# Reshaping a minibinder for a Rieske domain-containing protein

Our target was a Rieske domain-containing protein from Pseudomonadota.

Target sequence: MSFERGIVLAQLDALQDPGALVVVPHPDEPFASILLTRKGDRIAAFRNKCPHAGYPLQRSDGRVMVQEGRYIVCAAHGASFGIEDGRCAGGPCNNGDALERIAIVVRDGVVRVA

Starting binder: NPDEDMFRYYVQQFVEFVNQPRRTPAKIKRFIRQLKREMREFLENSDVDDPEVRRKFERFLRFLDRVERELDQ

Predicted starting complex, target first:
């Protein structure tokens, strides 16, 4: 699934450093959510579906678990993914599994779909 | 139980959507179709092996079917 170029995902200062945030860019597509991650100057975006079973990565309270400032931990099964590259780093995920990357740009403190 | 948590997630999405202002019958029908598609994809792609959890999903899918039919009138 693709997202419209230029759509605003978040203000940069809404992301903790290091941190992660789930956003819904189009209100009419509530299940097409994006996982934003931040570590220092590195901002990344991924489709918010775990590659194994398609679970959204956030907890039921909406928060995304970040472990050691290095890993995004899927709330459902505990699979971990690198905060910068989205690659499986441990837990119940297969070697080579990765979150699907979404291209973004950051300009004037705003994260947008590229 | 992660599968139970996913069931609660889908129910919460429905409750939150229908409680928002300015929801027309057409918007509710579109949302219900999207929600059913997501739930069916989840059931197909995951191995939900707890029969009680599977029954909750199926019961909720049937409820959504009924609501959608009522909105068609």
């Amino acid at each position: 699934m693709s997202f419209e170029r230029g759509i605003v995902l978040a203000q940069l200062d809404a992301l903790q450093d290091p941190g992660a945030l789930v956003v819904v860019p189009h209100p009419d597509e509530p299940f097409a959510s994006i996982l934003l991650t931040r570590k220092g100057d590195r901002i990344a975006a991924f489709r918010n579906k775990c590659p194994h079973a398609g679970y959204p990565l956030q907890r039921s309270d909406g928060r995304v678990m970040v472990q050691e400032g290095r890993y995004i931990v899927c709330a459902a099964h505990g699979a971990s993914f690198g905060i910068e590259d989205g690659r499986c780093a441990g837990g119940p995920c297969n070697n080579g599994d990765a979150l699907e990357r979404i291209a973004i740009v950051v300009r004037d403190g705003v994260v947008r779909v590229a | 139980n992660p599968d139970e948590d996913m069931f609660r997630y889908y129910v919460q999405q429905f409750v939150e959507f229908v409680n928002q202002p300015r929801r027309t019958p057409a918007k509710i029908k579109r949302f219900i179709r999207q929600l059913k598609r997501e739930m069916r994809e989840f059931l197909e792609n995951s191995d939900v092996d707890d029969p009680e959890v599977r029954r909750k999903f199926e019961r909720f899918l049937r409820f959504l079917d009924r609501v959608e039919r009522e909105l068609d009138q």

Every structure and outcome here was computed by a model rather than measured, so take them as likely but unverified.

## The binder's first and second helices

We began in helix 1, with P2->Q, M6->L and Q12->M. Predicted binding was weaker than for the starting design, which remained the incumbent. The model could place neither binder reliably on the target, so contacts offered no explanation.

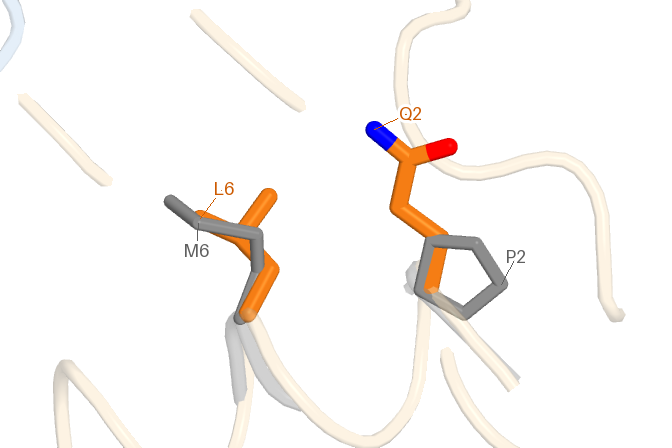
P2->Q and M6->L, with the old binder laid onto the new pose, old side chains gray and new ones orange; target residues, blue in other close-ups, were too distant to draw. The close-ups each come from a single predicted structure, whose polar contacts are dashed; the text goes by what most predictions agree on, which may be fewer bonds.

The second mutant combined D3->L and Q12->H in helix 1 with N45->M in helix 2. Predicted affinity was essentially unchanged, and the incumbent stayed. Despite the added hydrophobic side chains, the binder still had no settled position.

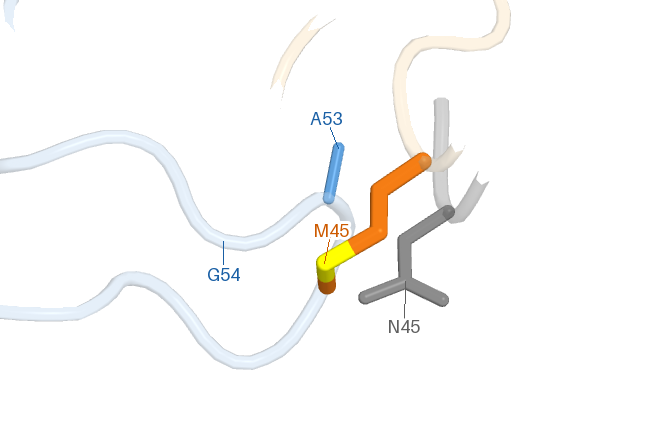
The binder's N45->M swap, with target A53 and G54.

Next came Y10->L in helix 1, with F31->Y and L35->D in helix 2. This mutant was predicted to bind worse. A charge in place of leucine might have disturbed helix packing, but without a trustworthy complex that was only a guess.

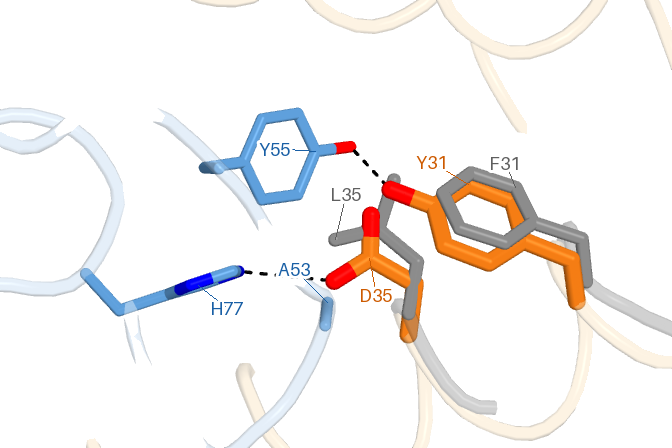
Binder swaps F31->Y and L35->D, with target A53, Y55 and H77 and the old binder laid onto the new pose.

The fourth mutant carried Q34->W and E38->I in helix 2, plus S46->L in the following loop. It was inferior by the score. Once again, extra hydrophobic surface brought no clear way of docking.

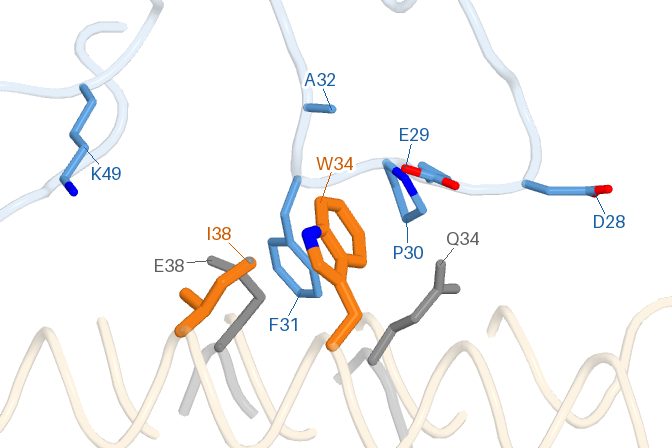
Binder swaps Q34->W and E38->I, with target D28 through A32 and K49.

## Around the target's P27 to F31 loop

Then we came to Q20->R, in the loop after helix 1, and L35->T in helix 2. Predicted affinity was higher, making this mutant the incumbent. Now we had an interface to read. Binder R20 lay against target P27, hydrogen-bonded to its backbone and formed a salt bridge with target D28, while binder T35 rested on target F31.

Arginine plausibly suited this spot because its long, positively charged side chain could serve both a backbone carbonyl and an acid. The swaps arrived together, though, so neither earned sole credit.

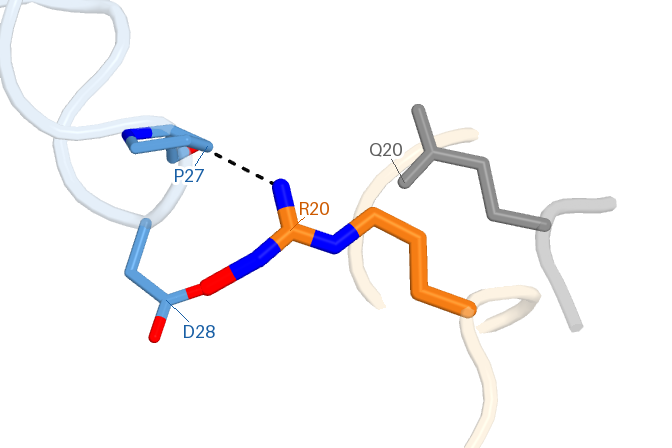
The binder's Q20->R swap, with target P27 and D28.

The sixth mutant paired F17->V in helix 1 with E68->Y in helix 3. Predicted binding was far weaker. Binder F17 had leaned on target D28, whereas E68 had made no lasting contact, and the mutant lost its defined placement. Valine was perhaps too short to reach the loop as the ring had.

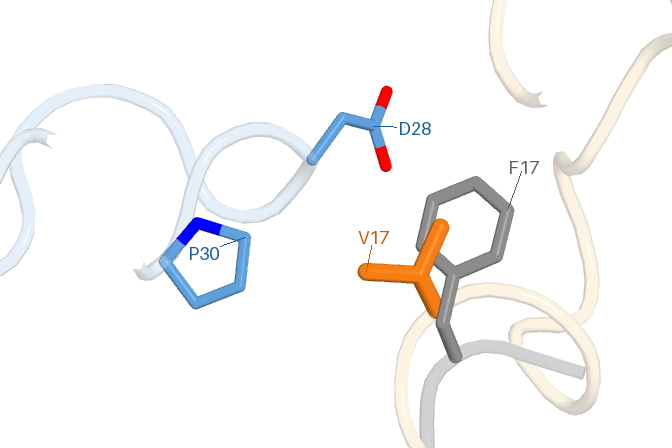
The binder's F17->V swap, with target D28 and P30.

## The surface spanning target Y55 and F31

What about F42->W in helix 2, together with S46->I? That pair was predicted to weaken binding greatly. Binder F42 had sat against target Y55, and S46 had grazed target A53 and Y55. With the swaps, no dependable complex emerged. The larger ring or the branched isoleucine may have crowded this patch.

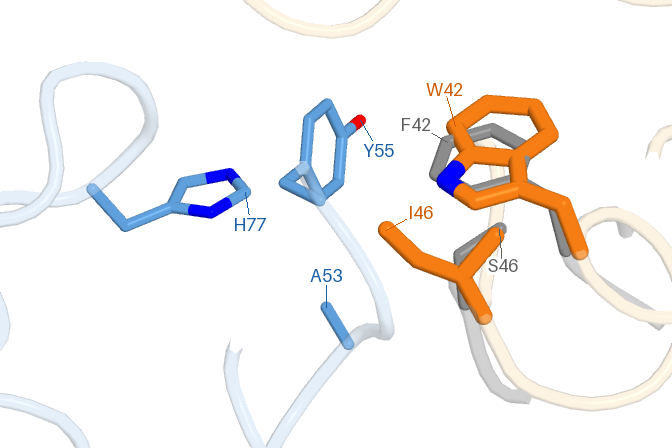
Binder swaps F42->W and S46->I, with target A53, Y55 and H77.

The eighth mutant brought D3->Q in helix 1, R23->A in the first loop and Q34->M in helix 2. It was predicted to bind better and became the incumbent. Binder D3's hydrogen bond to target Y55 gave way to a glancing touch, and A23 lost arginine's faint contact with target D28. Binder M34 reached target E29 as well as F31, which glutamine had already touched.

Elsewhere, binder P2 settled onto target Y55 and binder K27 onto target D28, while binder Q13 and R20 stopped packing against target P30 and P27, respectively. Flexible methionine may have fitted the loop better, but the gain could also have come from this wider rearrangement.

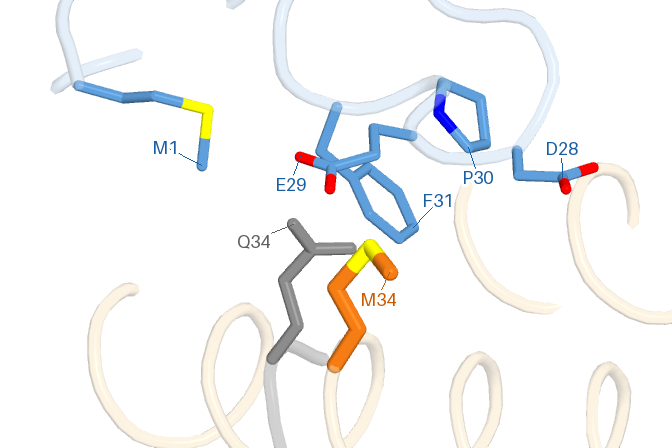
The binder's Q34->M swap, with target M1 and D28 through F31.

On that background came Y10->L, K27->N and M34->I. Predicted affinity was much lower. In the incumbent, binder Y10 had met target F31, M34 had covered target E29 and F31, and K27, in helix 2, had formed a salt bridge with target D28. The mutant's docking was uncertain. Losing the positive charge was one plausible cause, alongside losing the ring and methionine's reach.

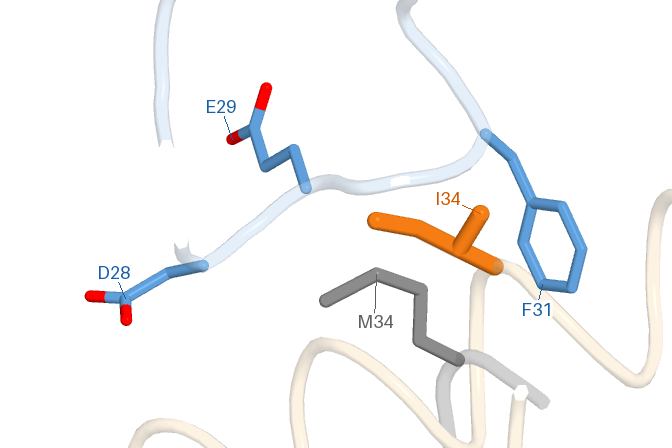
The binder's M34->I swap, with target D28, E29 and F31.

With P2->H, M6->V and K27->H, the tenth mutant was far inferior by the score. Binder P2 had nestled against target Y55, A76 and H77, and binder M6 against target Y55 and P56. No convincing arrangement survived. Valine offered less reach, and mostly neutral histidine was an unlikely stand-in for lysine, so both ends of the interface may have suffered.

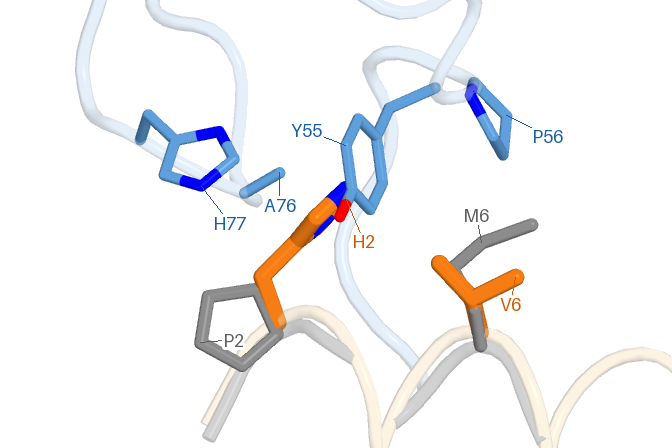
Binder swaps P2->H and M6->V, laid onto the earlier design's pose, with target Y55, P56, A76 and H77.

The next mutant joined P2->Q to F31->W, and it was predicted to bind much worse. The binder's own F31 had touched target P30 and F31, and the model could no longer position the binder with confidence. Glutamine perhaps lacked proline's compact fit beside target Y55, or tryptophan was too bulky for the loop.

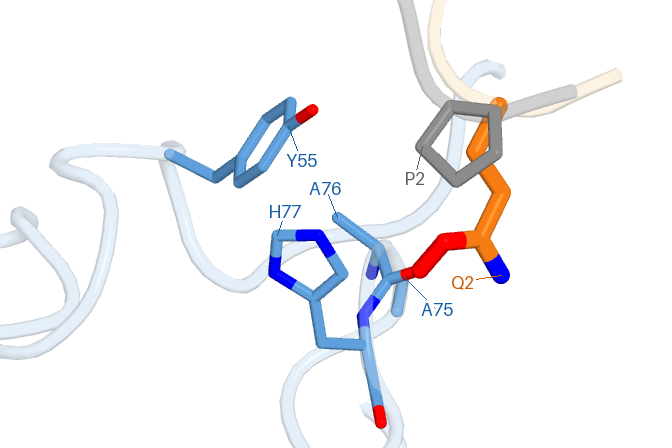
The binder's P2->Q swap, with target Y55, A75, A76 and H77.

## The side chains facing target F31

The twelfth mutant carried Y9->R and Q13->Y in helix 1, along with S46->G. These swaps were predicted to weaken binding sharply. Binder Y9 and Q13 had both pressed on target F31, while S46 had only brushed target A53. The complex became ill-defined, possibly because a new charge and a relocated ring spoiled the fit around that phenylalanine.

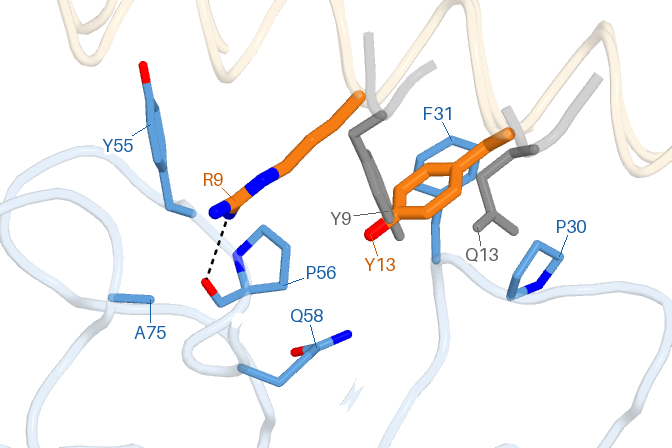
Binder swaps Y9->R and Q13->Y, with target residues including P30, F31, Y55 and P56.

For Y9->V with M34->F, predicted affinity was far lower. Both original side chains had bordered target F31, and the mutant found no reliable seat. Shrinking one neighbour while making another bulkier and stiffer may have distorted the space for the target's ring.

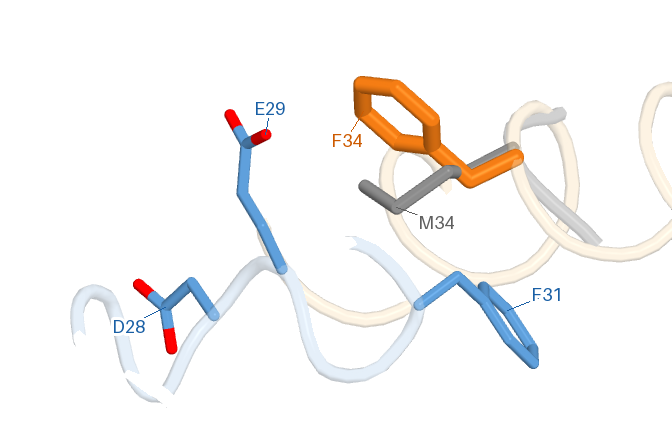
The binder's M34->F swap, laid onto the earlier design's pose, with target D28, E29 and F31.

Then came Y10->W in helix 1 and E38->L in helix 2. Predicted binding was much weaker, and the incumbent held. Binder Y10 and E38 had both lain against target F31; their replacements' contacts could not be trusted. Shape apparently mattered more here than simply adding hydrophobic surface.

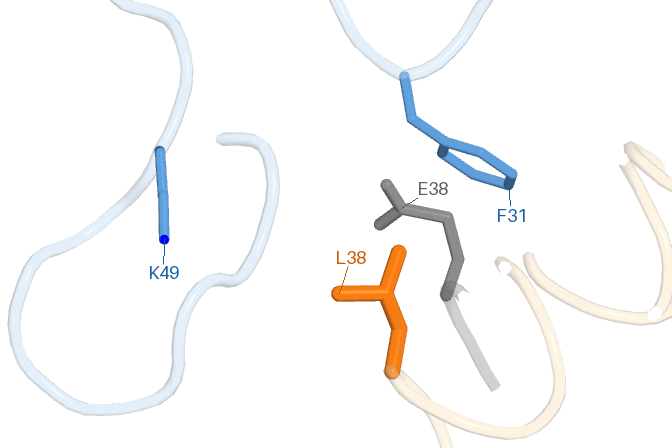
The binder's E38->L swap, with target F31 and K49.

## Beside target A53 and P30

The fifteenth mutant combined Y10->F, N45->M and S46->N. Predicted binding was stronger, and all three swaps were carried forward. Binder F10 kept the contact with target F31, suggesting that the hydroxyl was dispensable. Binder M45 lay on target A53 and G54, where asparagine had made no steady contact. Binder N46 replaced serine's light touch with packing against target A53 and a hydrogen bond to its backbone. Binder E41 also gained a salt bridge to target K49.

You may remember N45->M from the second mutant, which brought no gain. Any benefit perhaps depended on an already docked binder, or on its companion swaps.

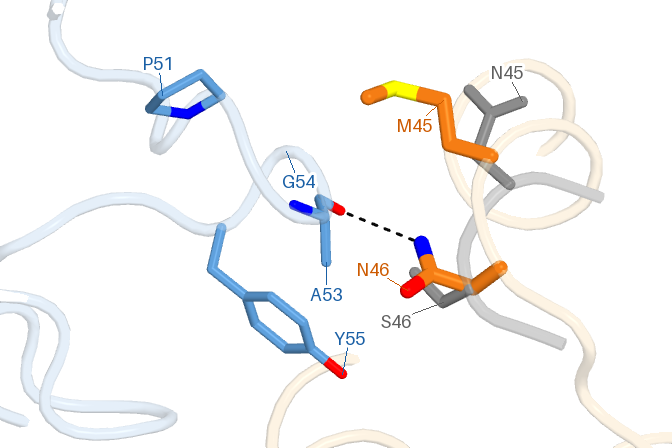
Binder swaps S46->N and N45->M, with target P51, A53, G54 and Y55.

Another mutant took F31->L in helix 2, with V53->I and R59->D in helix 3. It was superior by the score and replaced the incumbent. Binder L31 stayed against target P30 but gave up target F31. Neither helix 3 position had a persistent target contact before or after, so the contacts did not explain the improvement.

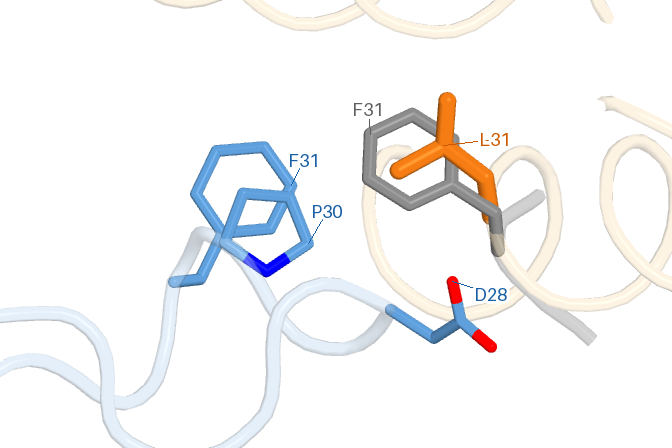
The binder's F31->L swap, with target D28, P30 and F31.

## The whole interface

That mutant was the best overall. It was predicted to bind far better than the start, although its modelled interface was only moderately confident. It carried D3->Q, Y10->F, Q20->R, R23->A, F31->L, Q34->M, L35->T, N45->M, S46->N, V53->I and R59->D.

Final binder: NPQEDMFRYFVQQFVEFVNRPRATPAKIKRLIRMTKREMREFLEMNDVDDPEIRRKFEDFLRFLDRVERELDQ

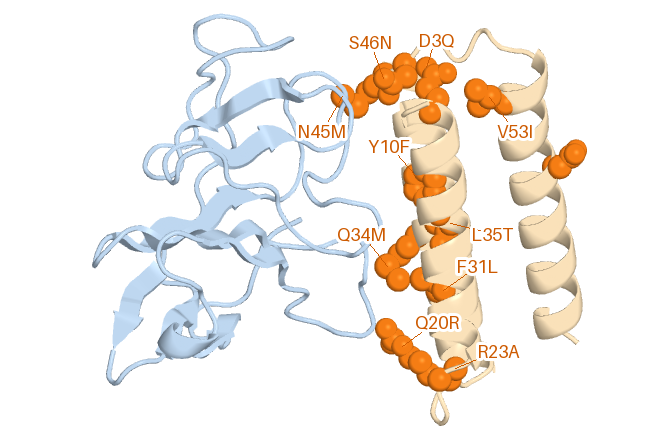
The final complex, with the target pale blue, the binder pale orange and side chains that differ from the start as orange spheres.

So what did this target want? Around its D28, the predictions favored positive charges at binder R20 and K27, with the ring of F17 alongside. Around target F31, they favored aromatic binder Y9 and F10, supported by Q13, T35 and E38, while binder L31 and M34 offered aliphatic surface to target P30 and E29. Target Y55 was met by the binder's compact P2, flexible M6 and aromatic F42. Nearby, binder M45 supplied packing and N46 a hydrogen bond at target A53, and acidic binder E41 paired with target K49.

The predictions disfavored mutants that removed the binder's K27 charge, replaced P2, put valine at 6, 9 or 17, or put tryptophan at 10, 31, 34 or 42. Those swaps all came with others, so each warning remained tentative. Overall, the predictions favored matched charges, hydrogen bonds to the target's loop backbone and closely fitting side chains over added bulk.